User: The target is an Hpt domain-containing protein from a Bdellovibrionales bacterium.

Target sequence: MGDRLSFDRESFMSLIEGDKELFLSLLSLFEDDWPQLVEKIRTGLQKGDKQTVEAMAHRLKGNLRNFYANQAAQLAQQLEDSGKKGELDGKEPILNDLVVLLNQVQADLRLFLKEMN

Starting binder: MDERLERLAERLARDREALKAMPREERKRVVQEYYEEFNDIAAGPDYLPPSARRFFLRLMASAP

Folding the sequences together gives this model.
Amino acid sequence: MGDRLSFDRESFMSLIEGDKELFLSLLSLFEDDWPQLVEKIRTGLQKGDKQTVEAMAHRLKGNLRNFYANQAAQLAQQLEDSGKKGELDGKEPILNDLVVLLNQVQADLRLFLKEMN
Amino acid sequence: MDERLERLAERLARDREALKAMPREERKRVVQEYYEEFNDIAAGPDYLPPSARRFFLRLMASAP
């Protein structure tokens, strides 16, 4: 059950202690932040800019850990490792998979927030 | 606690009144920058316990 969710609901609820205003703020920050990080990673993969791939994937991983979105964080880790090693060829499918998970995390967070009403 | 996180907390505390005085759009950009810095630090091998993570997230979320 928990392994099929985009984020660990129990851990996240425990982190925020049911604070709906904190949840709203974190969701807004997430929604505003992750698309820019993805595009910087994509551009870095296309241009061979390993430093940007490593740094932006690292930052995205940190963001995802605030929500306990472990599957998405694992893909961000793989992209960070690719940047660190300079092994960027063929990595755009990993980023595409991460985008799918990021959209799912965002949708699931919005639904969970609505359920708190 | 990580010295980088301590400095981040000090900067947020110091800047609180300035953040309140900013136009809303400028304040959002500044808070976003603090959030990005926190995420850079919190993604590293020195994980925060949940209580410390909650403290920083609340500090940034309740910045004006």

Advisor: Structures and outcomes here are computed rather than measured, with each swap judged by a model's assessment of the interface.

User: What happens to the binder with alanine 43 to valine and leucine 57 to methionine?

Advisor: It ranks far worse. Ala43, on the binder's second helix, sits against the target's His58 and Lys61, with backbone hydrogen bonds to Lys61 and Arg65. Leu57, on the third, touches the target's Leu26 and Asn66. The variant has no reliable placement, so neither swap can be singled out, though branched valine may crowd alanine's spot.

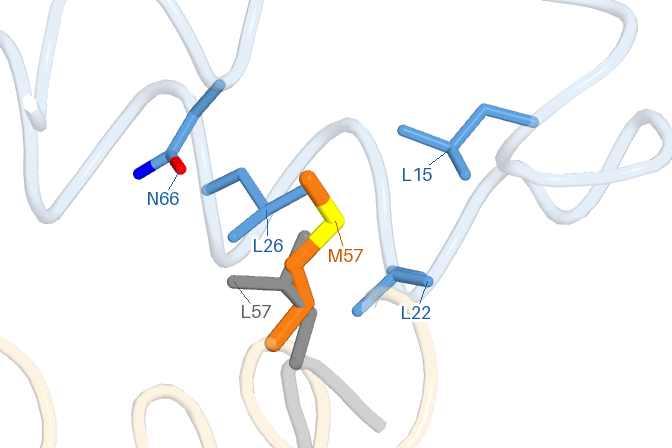
Leucine 57 to methionine near the target's Leu15, Leu22, Leu26 and Asn66, with the old side chain gray, the new one orange and target residues blue. Each close-up shows one of several predicted models, with close polar atoms joined by dashes; the text follows the consensus of the predictions, so the two can differ.

User: What about tyrosine 35 to histidine, tyrosine 47 to methionine, arginine 54 to glutamate and leucine 57 to phenylalanine?

Advisor: The predicted effect is strongly negative. On helix two, His35 keeps tyrosine's contact with the target's Leu29 but loses its hydrogen bonds to Asn63 and Asn66. On helix three, Glu54 replaces a salt bridge to the target's Glu17 with a like charge. Met47 and Phe57 gain contacts with the target's Arg65 and Leu15 respectively, but the polar losses probably outweigh them.

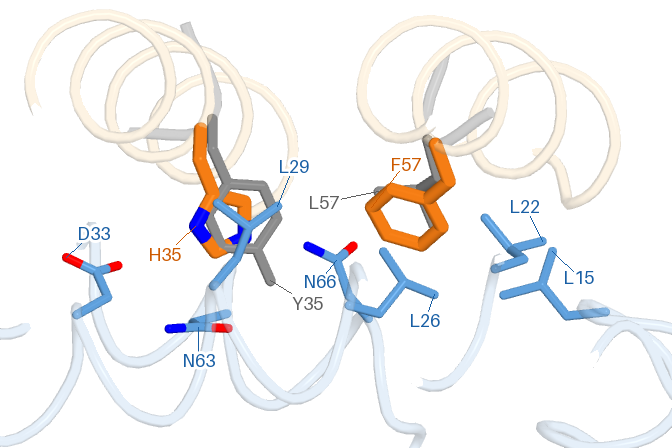
Tyrosine 35 to histidine and leucine 57 to phenylalanine, with the target's Leu15, Leu26, Leu29, Asn63 and Asn66.

User: And arginine 4 to glutamate with leucine 57 to phenylalanine?

Advisor: This design ranks better and becomes the baseline, carrying both swaps forward. Phe57 keeps the contacts with the target's Leu26 and Asn66 and adds Leu15 and Leu22, while the binder's Tyr35 and Arg53 lose hydrogen bonds to Asn66. Position 4, on helix one, makes no steady contact either way, so a larger ring filling the leucine patch is the likelier cause, though it isn't tested alone.

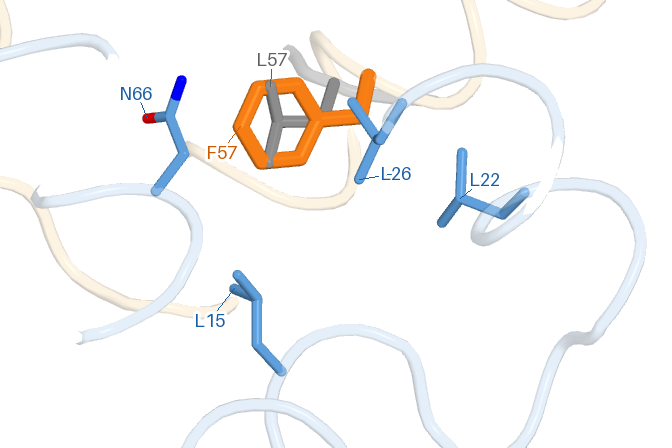
Leucine 57 to phenylalanine among the target's Leu15, Leu22, Leu26 and Asn66.

User: How does asparagine 39 to proline fare?

Advisor: It is expected to hurt badly. Asn39 lies against the target's Gly62 and Asn63 and hydrogen-bonds to Asn66. Proline cannot make that side-chain bond and tends to disrupt helices, which may be why the model finds no convincing complex.

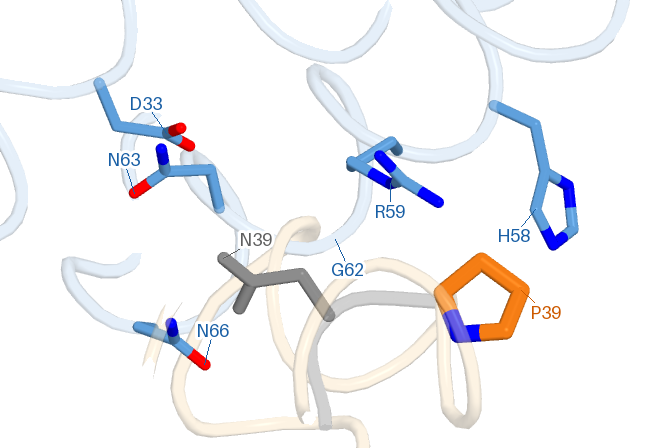
Asparagine 39 to proline, laid onto the baseline pose near the target's Gly62, Asn63 and Asn66.

User: Suppose we take arginine 54 to methionine and methionine 60 to tryptophan.

Advisor: That ranks far below the baseline, with no dependable binding arrangement. Arg54 forms a salt bridge with the target's Glu17 and hydrogen-bonds to the backbone of Ser14 and Leu15, and methionine's side chain can do neither. Tryptophan may also be too bulky where the binder's Met60 meets the target's Leu29.

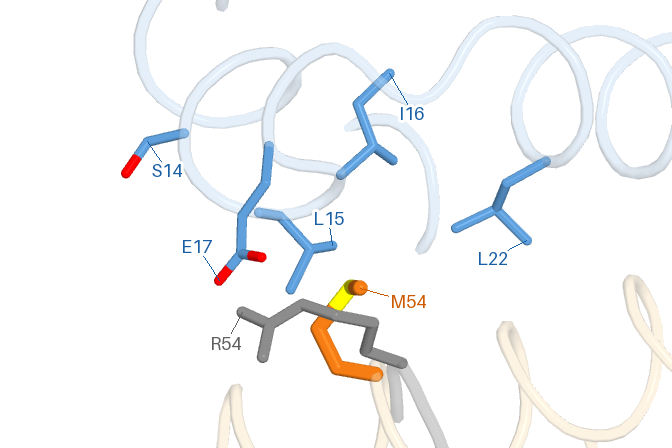
Arginine 54 to methionine beside the target's Ser14, Leu15 and Glu17.

User: What do glutamate 36 to glutamine and arginine 53 to glutamine do?

Advisor: The ranking is essentially unchanged, so the baseline stays. Glu36, on helix two, forms a salt bridge with the target's Arg59 but sits near its negative Asp33. Glutamine gives up the bridge, still touches Arg59 and hydrogen-bonds to Asp33, plausibly an even trade. Gln53 touches the target's Leu15, as arginine does.

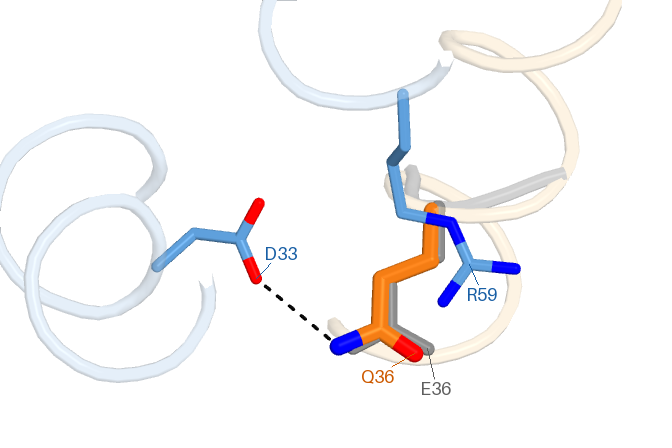
Glutamate 36 to glutamine with the target's Asp33 and Arg59.

User: How about tyrosine 35 to leucine with asparagine 39 to serine?

Advisor: The design drops far down the ranking, and its position on the target becomes uncertain. Tyr35 touches the target's Leu29 and Asp33 and hydrogen-bonds to Asn63, while Asn39 bonds to Asn66. Leucine lacks the hydroxyl and serine has less reach, so both links are probably weakened.

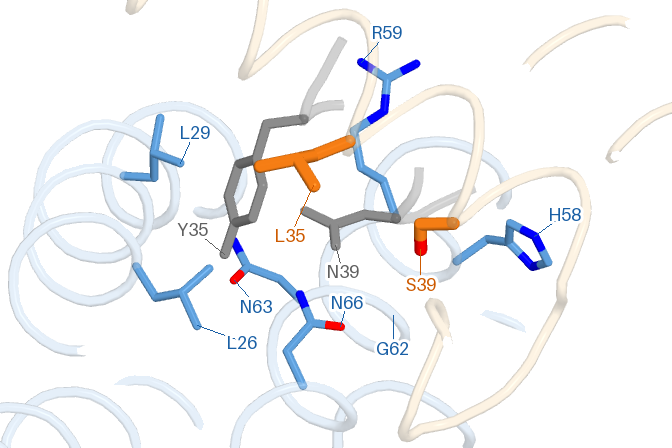
Tyrosine 35 to leucine and asparagine 39 to serine, laid onto the baseline pose near the target's Leu29, Asn63 and Asn66.

User: Consider glutamine 32 to aspartate, glutamate 36 to tyrosine, glycine 44 to glutamate and arginine 54 to lysine.

Advisor: Together they are expected to hurt greatly, and no trustworthy complex emerges. Aspartate would bring negative charge near the target's Asp32 and Asp33, and tyrosine cannot form the salt bridge to Arg59. The binder's Gly44 is a loop residue whose backbone bonds to the target's Arg65, perhaps in a shape that suits glycine. Lysine keeps Arg54's charge but offers less hydrogen bonding. Any of these could contribute.

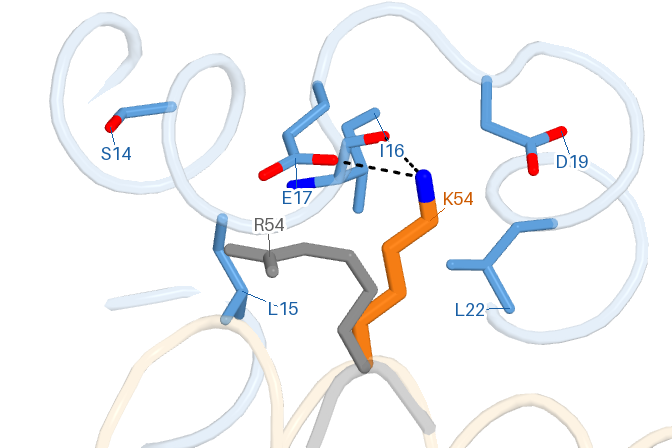
Arginine 54 to lysine near the target's Ser14, Leu15 and Glu17.

User: And glutamine 32 to asparagine, alanine 43 to glutamine, proline 50 to leucine and arginine 53 to asparagine?

Advisor: This ranks much worse, and the model cannot settle on a placement. Gln32 only grazes the target around Asp33, while Pro50 brushes its Leu15 and Arg53 rests against it. Enlarging the closely seated Ala43 is one suspect, but the four effects cannot be separated.

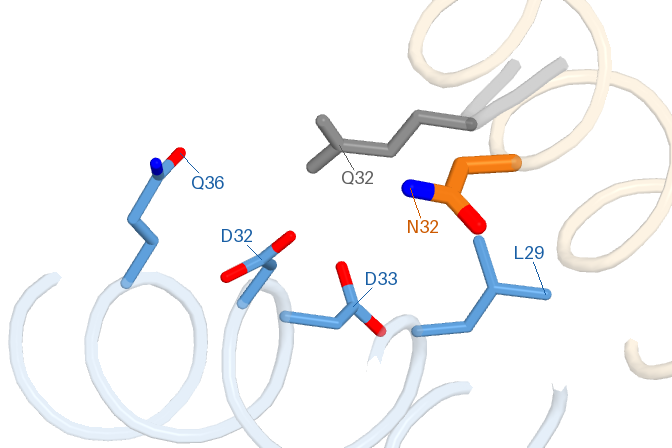
Glutamine 32 to asparagine, laid onto the baseline pose near the target's Leu29, Asp32, Asp33 and Gln36.

User: What does aspartate 40 to valine do alone?

Advisor: Its predicted effect is negative. Asp40, on helix two, lies against the target's Arg59 and forms a salt bridge with it. Valine keeps the backbone hydrogen bond to the target's His58 and leans on that residue, but loses Arg59. Although the binder's Tyr35 regains its bond to Asn66, the charge pair appears to matter more.

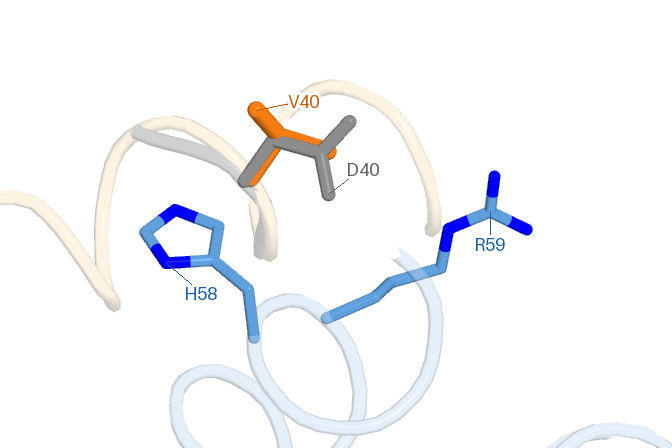
Aspartate 40 to valine beside the target's His58 and Arg59.

User: What about glutamate 36 to glutamine with aspartate 40 to histidine?

Advisor: The pair ranks worse. The binder's Gln36 bonds to the target's Asp33 and His40 rests against His58, leaving both salt bridges to Arg59 broken. Arg54 also loses its bond to the target's Ser14. Since glutamine at 36 is tolerated in an earlier design, losing Asp40 is the likelier cost.

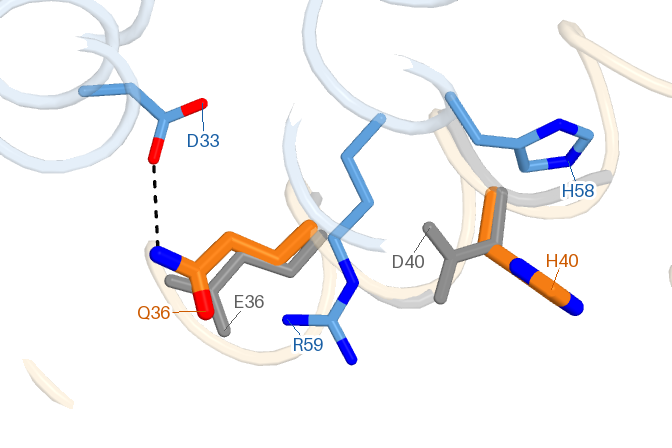
Aspartate 40 to histidine and glutamate 36 to glutamine, with the target's Asp33, His58 and Arg59.

User: And aspartate 40 to glutamine with alanine 43 to histidine?

Advisor: A large drop is predicted, with no credible docking. Glutamine removes the charge that pairs with the target's Arg59, and histidine puts a ring where alanine fits against His58 and Lys61. Other Asp40 swaps cost less, hinting that bulk at 43 adds to the damage.

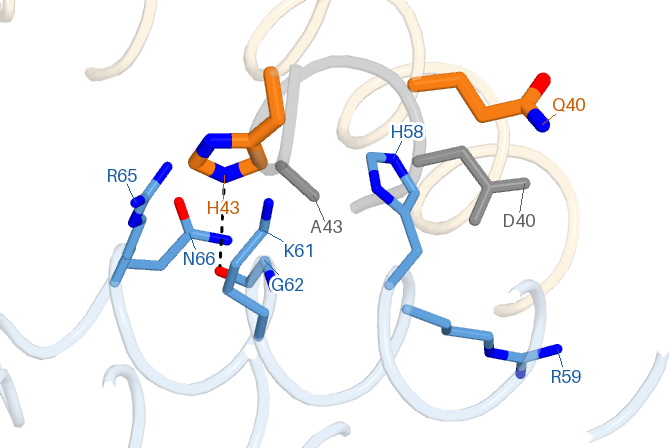
Alanine 43 to histidine and aspartate 40 to glutamine, near the target's His58, Arg59 and Lys61.

User: How do glutamate 36 to aspartate and alanine 43 to tyrosine compare with the baseline?

Advisor: They rank far worse. Asp36 preserves the salt bridge to the target's Arg59. Tyr43, however, trades alanine's His58 and Lys61 contacts and backbone bonds for contacts with Arg65 and Asn66, including a hydrogen bond to the latter. The binder's Tyr35 also shifts from the target's Asn63 to Asn66. The ring seems to disturb how helix two sits.

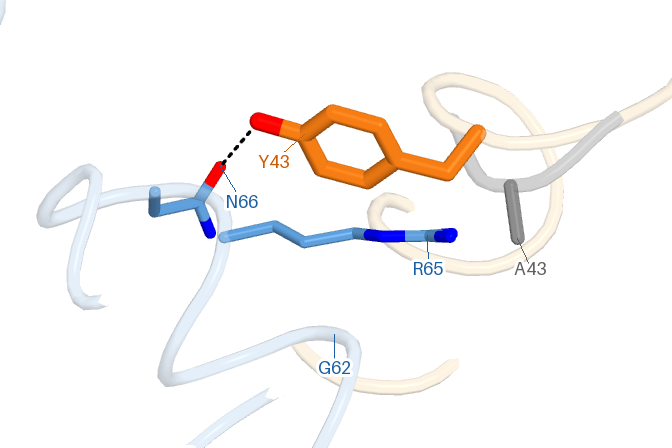
Alanine 43 to tyrosine near the target's Gly62, Arg65 and Asn66, with the old binder laid onto the new pose.

User: What happens with just glutamine 32 to methionine?

Advisor: It is expected to help, and this design becomes the baseline. Where glutamine only skims the surface, Met32 on helix two settles against the target's Leu29, Asp32 and Asp33. A flexible nonpolar chain plausibly covers Leu29 better. Nearby, the binder's Glu36 gains a hydrogen bond to the target's Gln36.

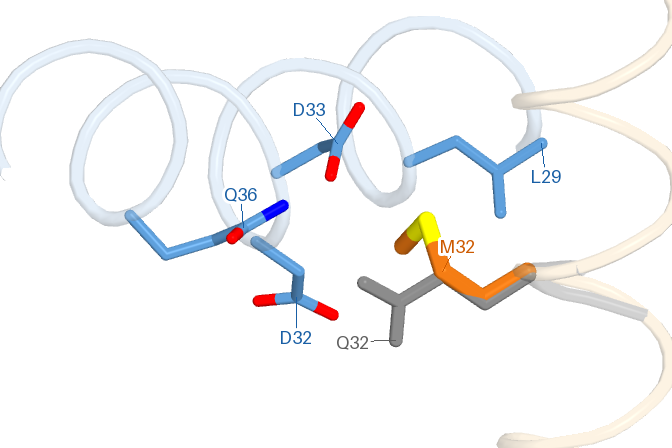
Glutamine 32 to methionine with the target's Leu29, Asp32, Asp33 and Gln36.

User: And phenylalanine 38 to histidine?

Advisor: The predicted effect is severely negative, leaving the binding mode unresolved. Phe38 makes only glancing contact with the target's Asn66, so the contacts don't explain this. It may support the binder's own fold, which a more polar ring could unsettle.

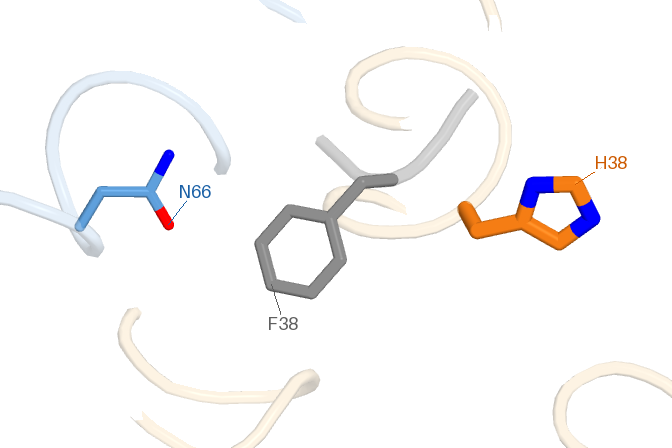
Phenylalanine 38 to histidine, laid onto the baseline pose near the target's Asn66.

User: What about glutamate 36 to glutamine with alanine 43 to glycine?

Advisor: That design ranks much worse and cannot be placed reliably. Glutamine removes a salt bridge to the target's Arg59, but that is tolerated earlier, so suspicion falls on glycine. It removes the methyl group at the target's His58 and Lys61 and may loosen the helix end.

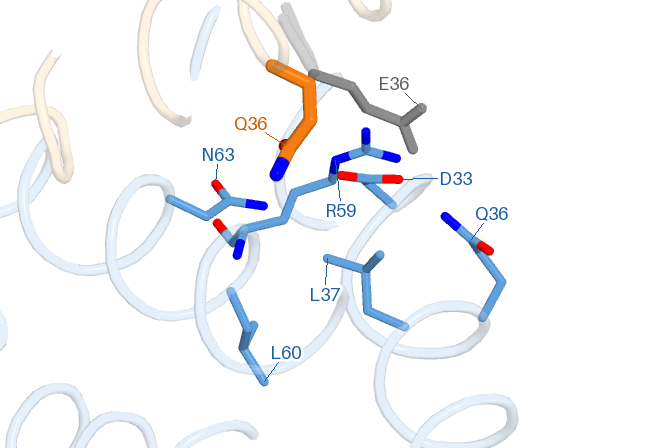
Glutamate 36 to glutamine, laid onto the baseline pose near the target's Asp33, Gln36 and Arg59.

User: Take methionine 32 to threonine, glutamate 36 to lysine, alanine 43 to lysine and arginine 53 to valine.

Advisor: These are expected to hurt substantially. The binder shifts, and Thr32 and Lys43 hardly reach the target. Lys36 gains a salt bridge to the target's Asp33 but brings positive charge near Arg59. Val53 touches the target's Leu15 and Asn66, while Asn39 loses its hold on Asn63 and Asn66. The damage looks spread along helix two.

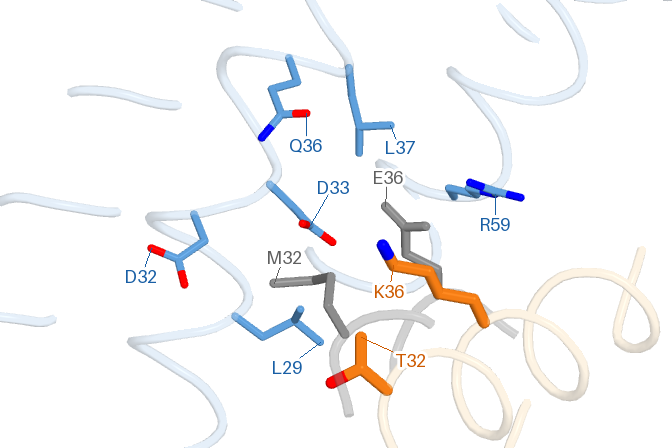
Glutamate 36 to lysine and methionine 32 to threonine, with the target's Leu29, Asp33 and Arg59.

User: And aspartate 15 to asparagine, glutamate 36 to glutamine, arginine 53 to methionine and proline 64 to methionine?

Advisor: This ranks better, and all four swaps carry forward. The binder's Gln36 hydrogen-bonds to the target's Asp33 and still touches Arg59, without the like-charge pairing. Met53 gives up a hydrogen bond to the target's Tyr68 but lies against both Leu15 and Asn66. Met64, at the binder's tip, newly reaches the target's Ser25, while Asn15 makes no steady contact. The added packing may help, but no swap is isolated.

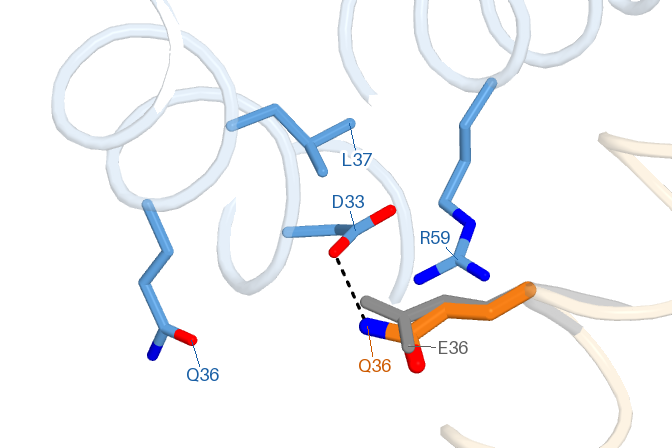
Glutamate 36 to glutamine with the target's Asp33, Gln36 and Arg59.

User: Which design is best overall, and what does this target want?

Advisor: The design just described is best, ranking far above the start with a confidently predicted interface. It carries Glu4, Asn15, Met32, Gln36, Met53, Phe57 and Met64.

Final binder: MDEELERLAERLARNREALKAMPREERKRVVMEYYQEFNDIAAGPDYLPPSAMRFFFRLMASAM

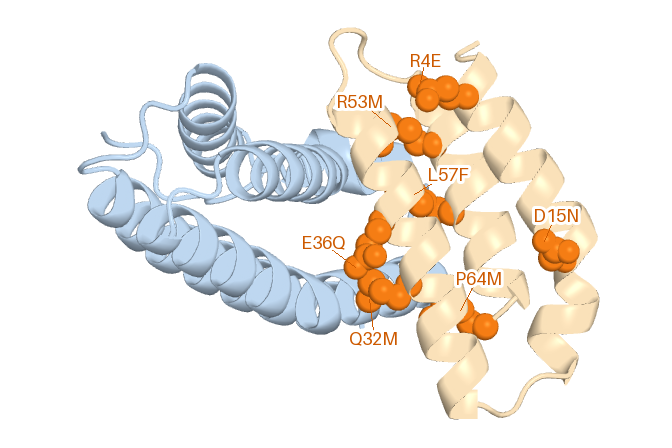
The whole final complex, with the target pale blue, the binder pale orange and side chains that differ from the start as orange spheres.

On helix two, the predictions favor methionine at 32 against the target's Leu29, Tyr35 and Asn39 bonding to its Asn63 and Asn66, and a negative Asp40 paired with its Arg59. Position 36 accepts glutamate or neutral glutamine. Alanine is favored at 43, where every design with a larger or smaller residue ranks far worse, though always alongside other swaps.

On helix three, they favor Phe57 in the target's leucine patch, with methionine suiting 53 beside it. Arg54 stays paired with the target's Glu17, and the untested Arg58 bridges to Glu17 and Asp19.

The predictions argue against proline at 39, histidine at 38, losing the charge at 40, or replacing Tyr35, Ala43 or Arg54. They favor adding nonpolar contact around these anchors while leaving the anchors intact.